# A nanobody against a Caldilineaceae PIN-family toxin

The target is the PIN-family toxin component of a Caldilineaceae toxin-antitoxin system: MIVVLDTNVLVSALLSPFQAPARVLDLVLSGEIDAVIDDRIMAEYREVLARPKFDFDMRAVQDLLDYFEHAGVAVQATPLTIDLPDPDDCLFVEAAASAEAILVSGNLRHFPPENCHGIVVESPRAFLERWQMQNG

The starting binder is a 114-residue nanobody (VHH): QVQLVETGGGLVQPGGSLRLSCTASGFTISIFHITWYRQAPGKQRELVAVIHALINATNYTDSVRGRFTISRDNTKNMVYLQMNSLKPEDTAVYYCNVLHDDSWGQGTQVTVSS

Structure prediction before any mutation:
């Protein structure tokens, strides 16, 4: 399975280890599923993970970003005409469409299905239920 | 590929201390949430402690809070469990793992008895 991780899913996974986002991230980091990257996604991950309010260990942040660059599925996303509540979310839809990936987001109301060009957008919990059904 | 090996178990009297070690190979420990679990004979496996990926945050089950300390050394790719004030109820096989991984190592036996 191939996914695009909304940045808020990534942050939630790191802050709340017992919740669904952390399980999704562990599947990516163990190589059980693949995460889509492009330059815009990596730039957002780097910027958000460096924010002082999270107090993340910056060496560990670099280890995580190195993992995504090494093991991620790199795409050249095609621009789409997308009308989303937050235009800054368009990059995730474009990457998911390019890779035929599932977009994992905790903010499903930010991704109205009629505006997302037929990509699948799932909450972390819904994605885990799908993955468990397919992998036992 | 991902391997965790537990060491440091043994026999100790009540009130004693042990330090368990968990050595990771094949992955970078700093980017995972790492846990200690334990399983006593005839009981379900239970979570004991967790150390968060990327931050200096820890959580403990209530029965060990204040007595056990989880820590990690990212330069050695290791996680530790310092167990103080041990009680007979702490007797179990102890395992370290990535929080959501279903694969277990062999574990290390801790026995607390007089």
């Amino acid at each position: 399975m191939i996914v695009v991780l909304d940045t808020n899913v990534l942050v939630s996974a790191l802050l709340s280890p017992f919740q669904a986002p952390a399980r999704v991230l562990d599947l990516v980091l163990s190589g059980e599923i693949d995460a889509v990257i492009d330059d815009r996604i990596m730039a957002e991950y780097r910027e958000v993970l460096a924010r002082p309010k999270f107090d993340f260990d910056m060496r560990a942040v670099q280890d995580l970003l190195d993992y995504f660059e090494h093991a991620g599925v790199a795409v050249q996303a095609t621009p789409l005409t997308i009308d989303l509540p937050d235009p800054d979310d368009c990059l995730f839809v474009e990457a998911a469409a390019s890779a035929e990936a599932i977009l994992v987001s905790g903010n499903l109301r930010h991704f109205p299905p009629e505006n997302c060009h037929g990509i699948v957008v799932e909450s972390p919990r819904a994605f885990l239920e799908r993955w468990q059904m397919q992998n036992g | 590929q991902v391997q965790l090996v537990e060491t440091g178990g043994g026999l100790v009297q009540p009130g004693g201390s042990l330090r368990l070690s968990c050595t990771a190979s094949g992955f970078t420990i700093s980017i995972f949430h790492i846990t200690w679990y334990r399983q006593a004979p005839g009981k379900q496996r239970e979570l004991v402690a967790v150390i968060h990926a990327l931050i200096n945050a820890t959580n403990y089950t209530d029965s060990v809070r204040g007595r056990f300390t989880i820590s990690r050394d990212n330069t050695k790719n290791m996680v530790y469990l310092q167990m103080n004030s041990l009680k007979p109820e702490d007797t179990a096989v102890y395992y370290c793992n990535v929080l959501h991984d279903d694969s277990w190592g062999q574990g290390t036996q801790v026995t607390v008895s007089s």

The site spans helical target residues A13 to L15, A22, R23, D26, L29, S30, A60, V61, D63, L64 and Y67, along with two loop segments, P17 to Q19 and D55 to D57. Binder CDR1 lies mainly against the helices, CDR2 reaches from the P17 loop to F56, and CDR3 covers P17 and R23. Numbering runs sequentially along each chain and follows no antibody scheme.

All structures and outcomes here are computed, and no affinity has been measured. Each trial makes replacements in the binder and is compared with the incumbent, the best design up to that point.

## CDR1 and CDR2 on the hydrophobic surface

Trial 1 combines I31V, L54S and N59Y. Binder I31 rests on target L29, D63, L64 and Y67, while binder N59 grazes target F18. Binder L54 nestles among target L14, F56, A60 and V61, with a backbone-to-backbone hydrogen bond to target D57. The predicted interface is much less stable, and the variant has no reliable placement. Shrinking two hydrophobic side chains plausibly leaves the surface poorly filled, though no single replacement can be blamed.

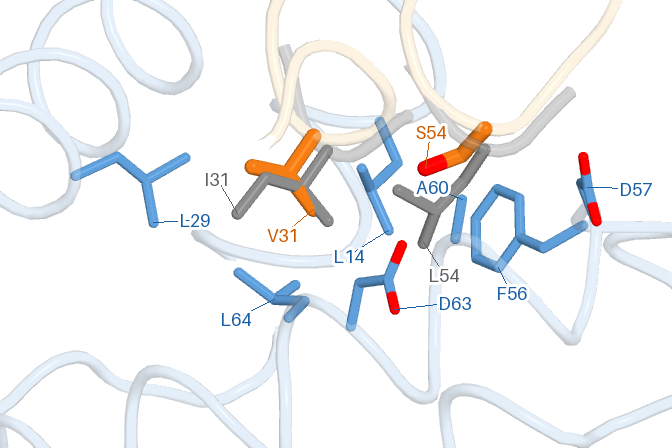
L54S and I31V near target L14, F56, D63 and L64, with old side chains in gray, new ones in orange and target residues in blue. Each close-up shows one of several predicted models, with close polar atoms joined by dashes; some don't hold up in repeat predictions, and the text doesn't count them.

Trial 2 makes H52L, at a histidine that lies against target P17. The variant's predicted affinity is lower than the incumbent's. Its position on the target is uncertain, so any explanation is tentative: a flat ring may suit the proline better than a branched side chain does.

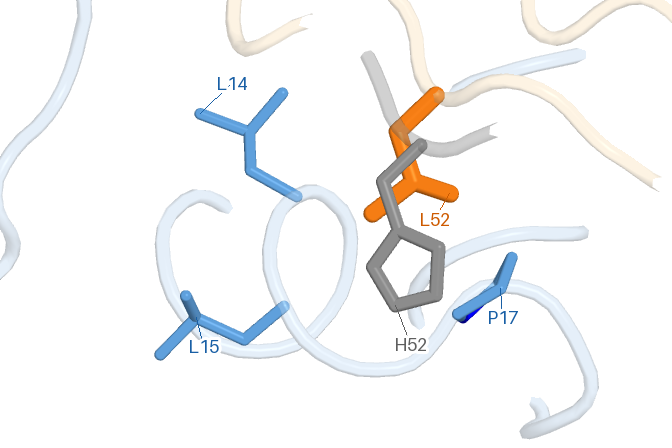
H52L beside target L14, L15 and P17.

Trial 3 brings together I31F, F32Y and A53V. Binder I31 and F32 share target L29, with I31 also reaching target D63, L64 and Y67, and binder A53 just brushes target L14. After these replacements, the computed affinity is far lower, and no dependable binding arrangement emerges. All three add bulk, so crowding is a possible cause.

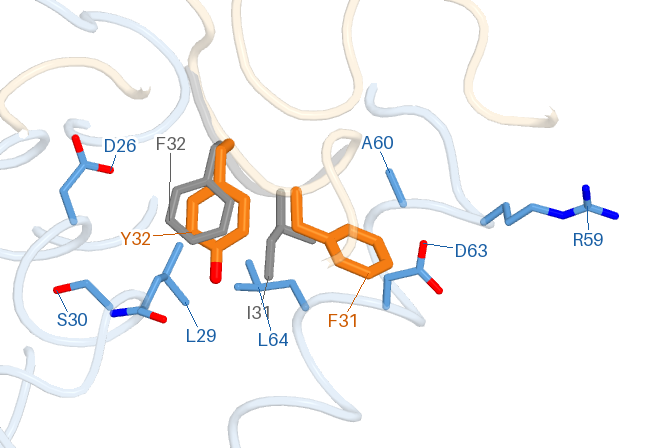
I31F and F32Y, laid onto the earlier design's pose, near target D26, L29, D63 and L64.

Trial 4 makes A53F alone, at the alanine that skims target L14. The prediction flags it as probably much looser than the incumbent, with no trustworthy docked structure. Although alanine makes little contact, there may be no room for a ring here, either against the target or within CDR2.

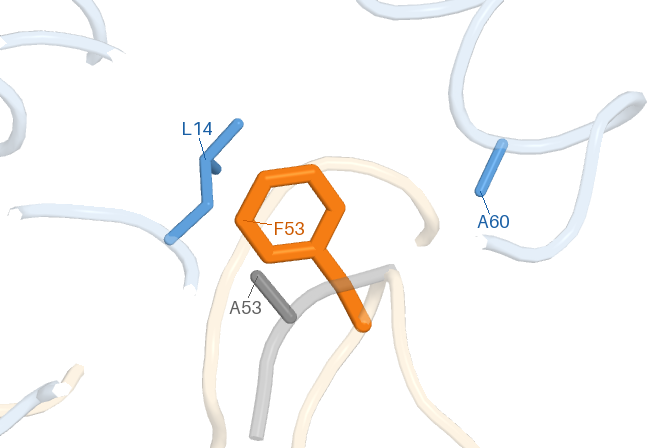
A53F near target L14 and A60.

Trial 5 makes S30H, replacing a binder serine that hydrogen-bonds to target D63. The modelled interface is less stable, and the binder's orientation is left unresolved. Histidine can also donate a hydrogen bond, but its ring is probably too large to do so from the same spot.

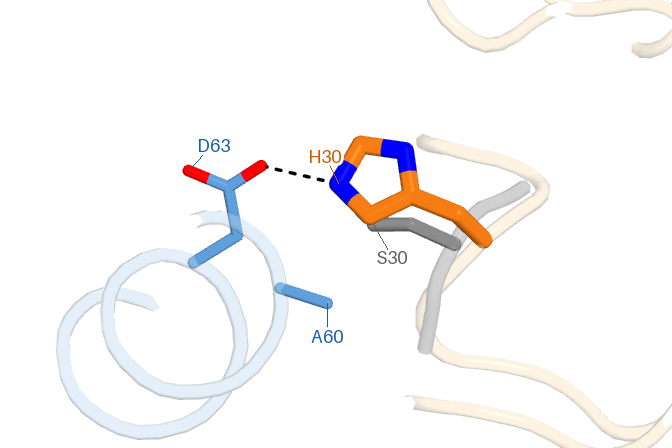
S30H beside target A60 and D63.

## CDR1 along the helices

Trial 6 combines F32R, I34M and D101S. Binder F32 leans on target L29, binder I34 has no lasting target contact, and binder D101 only grazes target R23. The variant's predicted affinity is far higher, and it becomes the incumbent with all three replacements. R32 keeps the contact with target L29 and adds a salt bridge to target D26, while M34 and S101 make no consistent contact. Binder S30 also gains target A60, and binder I55 gains target D55. The salt bridge is the likeliest contributor, but this trial cannot separate the replacements.

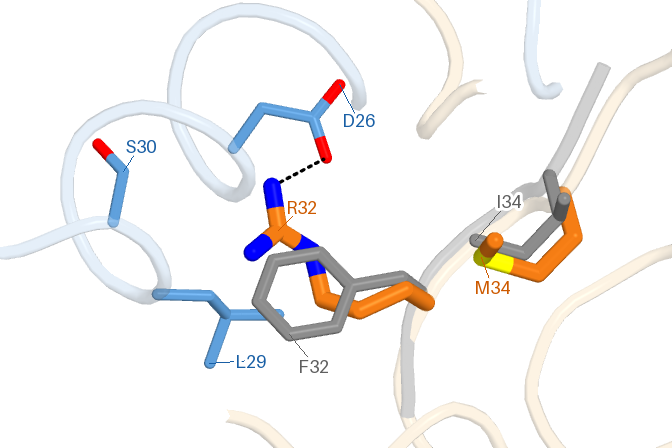
F32R and I34M, with target D26, L29 and S30.

Trial 7 makes R32S, at the arginine now touching target D26 and L29. After this replacement, the expected affinity is much lower. Serine loses the salt bridge and scarcely reaches target L29. This supports a direct role for arginine, whose long stem can cover the leucine while its charged tip meets the aspartate.

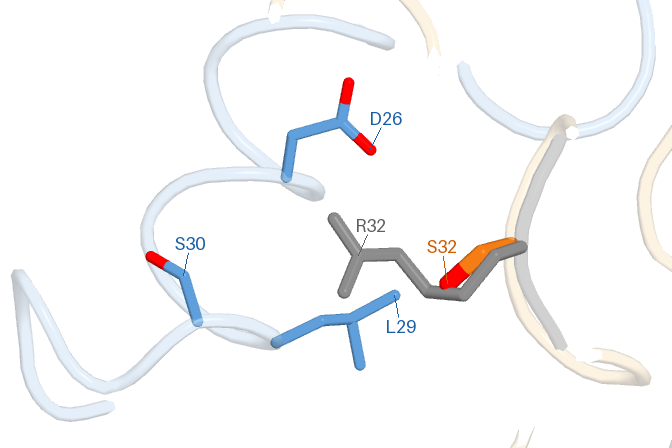
R32S near target D26, L29 and S30.

Trial 8 makes S30N, where the binder's serine touches target A60 and hydrogen-bonds to target D63. It is flagged as probably looser in the model. Asparagine keeps a hydrogen bond and presses against target D63, but leaves target A60. Binder T28 also loses target D63, and binder I55 loses target D55. As with histidine, the likely problem is size: a larger side chain may disturb the surrounding fit even when the hydrogen bond survives.

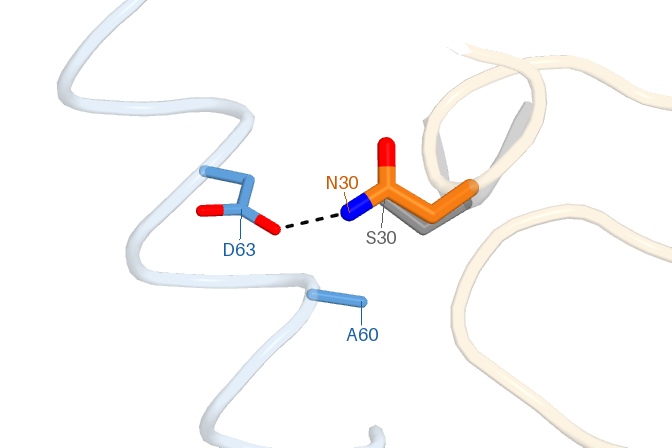
S30N beside target A60 and D63.

Trial 9 combines R32L, A53Y and L54M. Binder R32 engages target D26 and L29, and binder A53 lightly meets target L14. Binder L54 retains its hydrophobic neighbours and backbone bond, and by now also touches target L64. The computed interface is far less stable, with no credible placement of the binder. Losing the salt bridge and putting a ring at position 53 both echo earlier setbacks, so little can be inferred about methionine at 54.

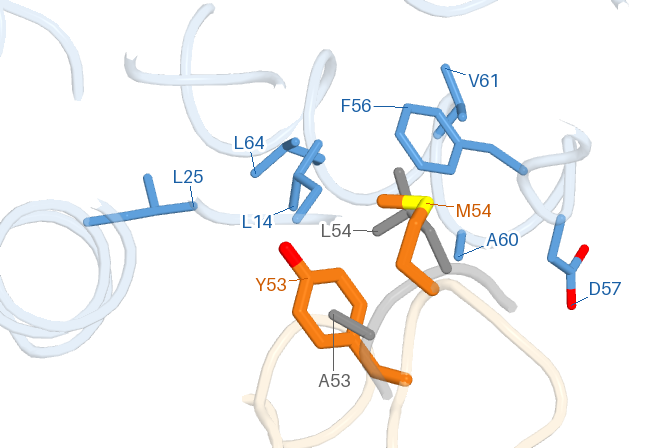
L54M and A53Y near target L14, F56, A60, V61 and L64.

Trial 10 makes R32H, again replacing the partner of target D26 and L29. The variant's modelled affinity falls below the incumbent's. Histidine still lies against target L29 but forms no salt bridge, and binder I55 loses target D55. The decline is smaller than with serine, suggesting that both covering the leucine and pairing with the aspartate count.

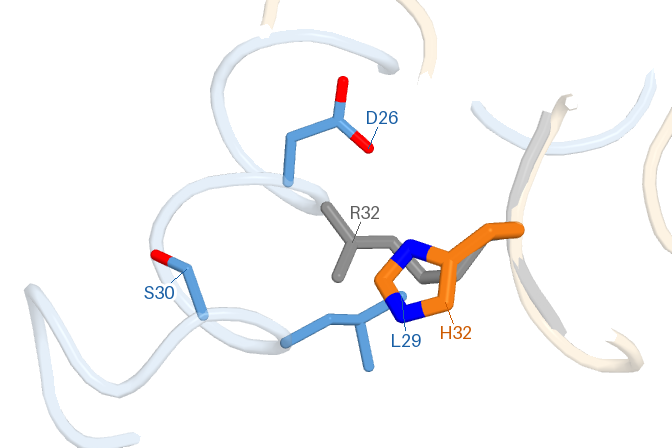
R32H with target D26, L29 and S30.

## CDR3 beside the P17 loop

Trial 11 makes H100Y. Binder H100 hydrogen-bonds to the backbone of target P17 and rests against target R23. After the replacement, the predicted affinity is higher, and Y100 joins the incumbent. Tyrosine preserves both interactions and also contacts target A22 and D26. Its larger ring probably covers more of this helix without giving up the polar link to the loop.

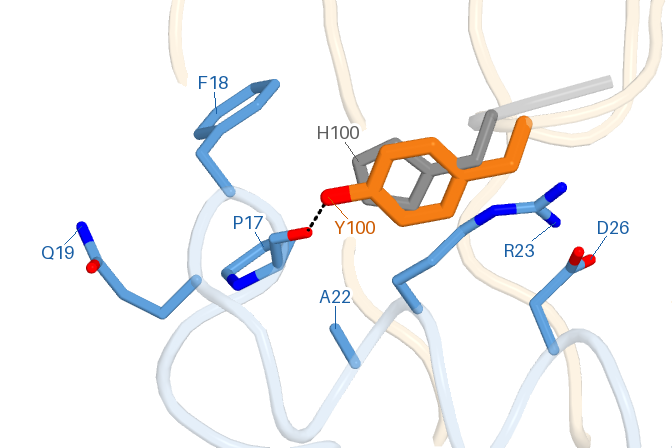
H100Y among target P17, A22, R23 and D26.

Trial 12 makes Y100L, at the tyrosine spanning target P17, A22, R23 and D26. The prediction marks it as probably far looser. Leucine holds on to target R23 alone, the hydrogen bond disappears, and binder L54 loses target L64. Hydrophobic bulk seems insufficient here, where a ring with a polar group can both cover the helix and bond to the loop.

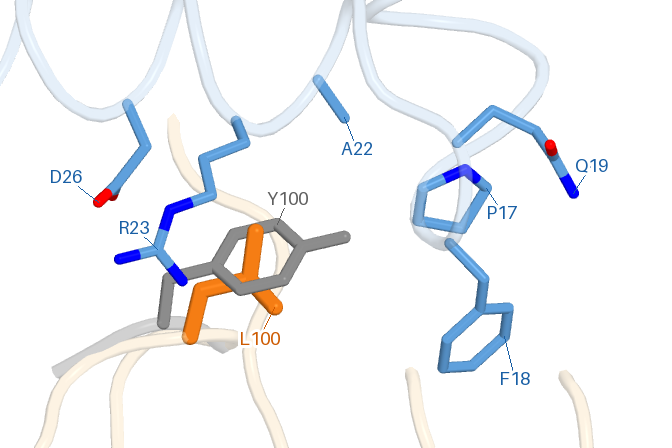
Y100L among target P17, A22, R23 and D26.

## Across the CDR loops

Trial 13 combines I29V, I55S and A57V. Binder I55 lies on target D55 and F56, whereas binder I29 and A57 have no persistent target contacts. The predicted interface is more stable, and all three replacements are carried forward. S55 only skims its two target neighbours, and neither valine engages the target consistently. The contacts do not explain the gain. Better loop shape, or a polar group near the target's aspartate, is possible but unproven.

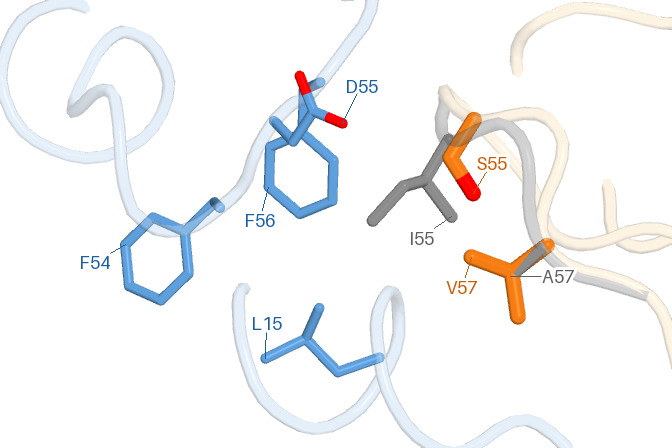
I55S and A57V near target L15, F54, D55 and F56.

Trial 14 combines I31V, L99K and Y100E. Binder I31 touches target D63, L64 and Y67, and binder L99 covers target P17 and F18. Binder Y100 bonds to the target's P17 backbone and lies along A22, R23 and D26. The variant's computed affinity is lower than the incumbent's. E100 forms a salt bridge with target R23 but gives up tyrosine's other contacts. V31 loses target Y67, while K99 keeps both loop contacts. Elsewhere, binder V50 gains target P17 and binder T28 loses target D63. The new charge pair apparently fails to offset the combined losses.

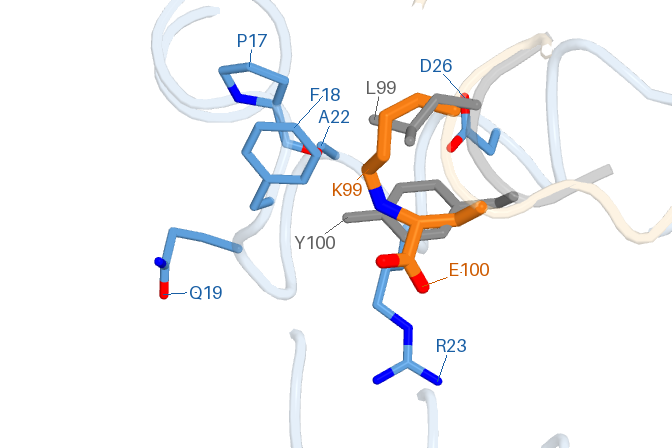
Y100E and L99K near target P17, F18, R23 and D26.

Trial 15 makes T28K, at a binder threonine resting on target D63. After the replacement, the expected affinity is about the same, so the incumbent keeps T28. Lysine maintains the contact and adds a salt bridge to target D63. The cost of stripping water from the charges and restraining a flexible side chain may cancel the benefit.

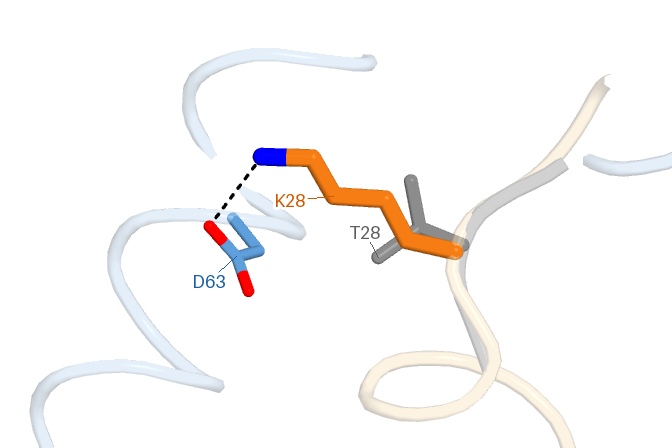
T28K beside target D63.

Trial 16 combines R32M, L54K and Y100F. Binder R32 pairs with target D26 and covers L29, binder L54 fills the hydrophobic patch around target L14 and F56, and binder Y100 links the target's P17 backbone with its A22, R23 and D26. The model flags the variant as probably much looser and cannot place it with confidence. The replacements remove a positive partner for target D26, put a charge among hydrophobic residues and delete tyrosine's hydroxyl. Any of these could contribute.

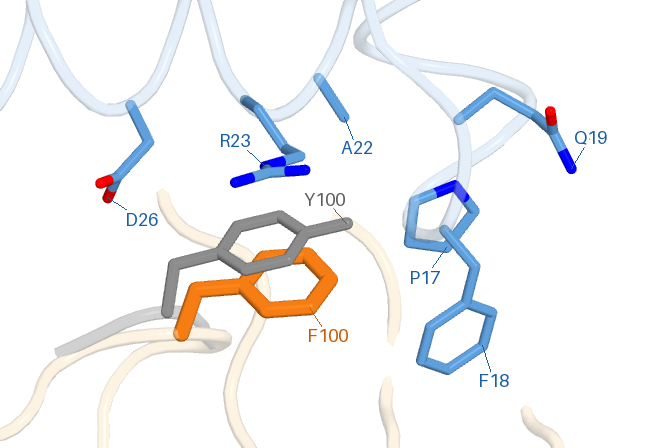
Y100F, laid onto the earlier design's pose, near target P17, A22, R23 and D26.

## What this target wants from a binder

The best design comes from trial 13 and carries I29V, F32R, I34M, I55S, A57V, H100Y and D101S. Its interface is confidently modelled, and its predicted binding is far stronger than that of the starting nanobody.

Its sequence is: QVQLVETGGGLVQPGGSLRLSCTASGFTVSIRHMTWYRQAPGKQRELVAVIHALSNVTNYTDSVRGRFTISRDNTKNMVYLQMNSLKPEDTAVYYCNVLYSDSWGQGTQVTVSS

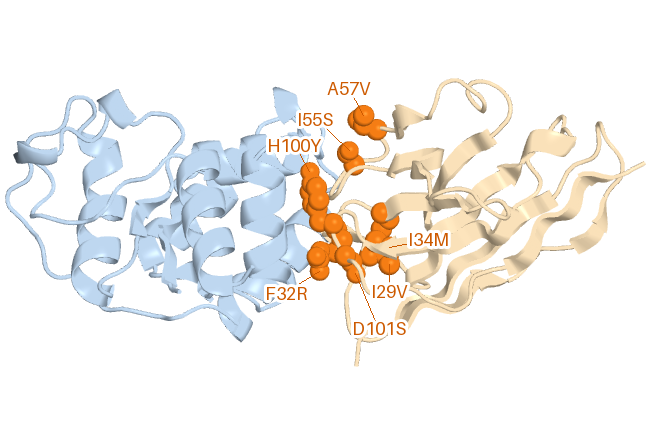
The whole final complex, with the target in pale blue, the binder in pale orange and side chains that differ from the start as orange spheres.

The predictions most clearly favor arginine at binder position 32, reaching target D26 across L29, and tyrosine at 100, bonding to the target's P17 backbone while covering the neighbouring helix. They also favor a small serine at binder position 30 for target D63, histidine over leucine at 52 for target P17, and a small residue at 53.

Binder I31 and L54 supply hydrophobic packing around target L64 and appear worth keeping, although they change only in combinations. Binder L47, V50 and L99 surround target F18, and binder H33 bonds to the backbone of target A13. Of these four, only L99 is varied, and never alone.

The predictions argue against enlarging binder positions 30 or 53, shortening or neutralizing R32, and giving up the polar ring at 100. An added salt bridge is no guarantee of improvement: the one favored here accompanies preserved packing, while lysine at 28 brings no predicted gain and glutamate at 100 appears only in a variant predicted to bind more weakly.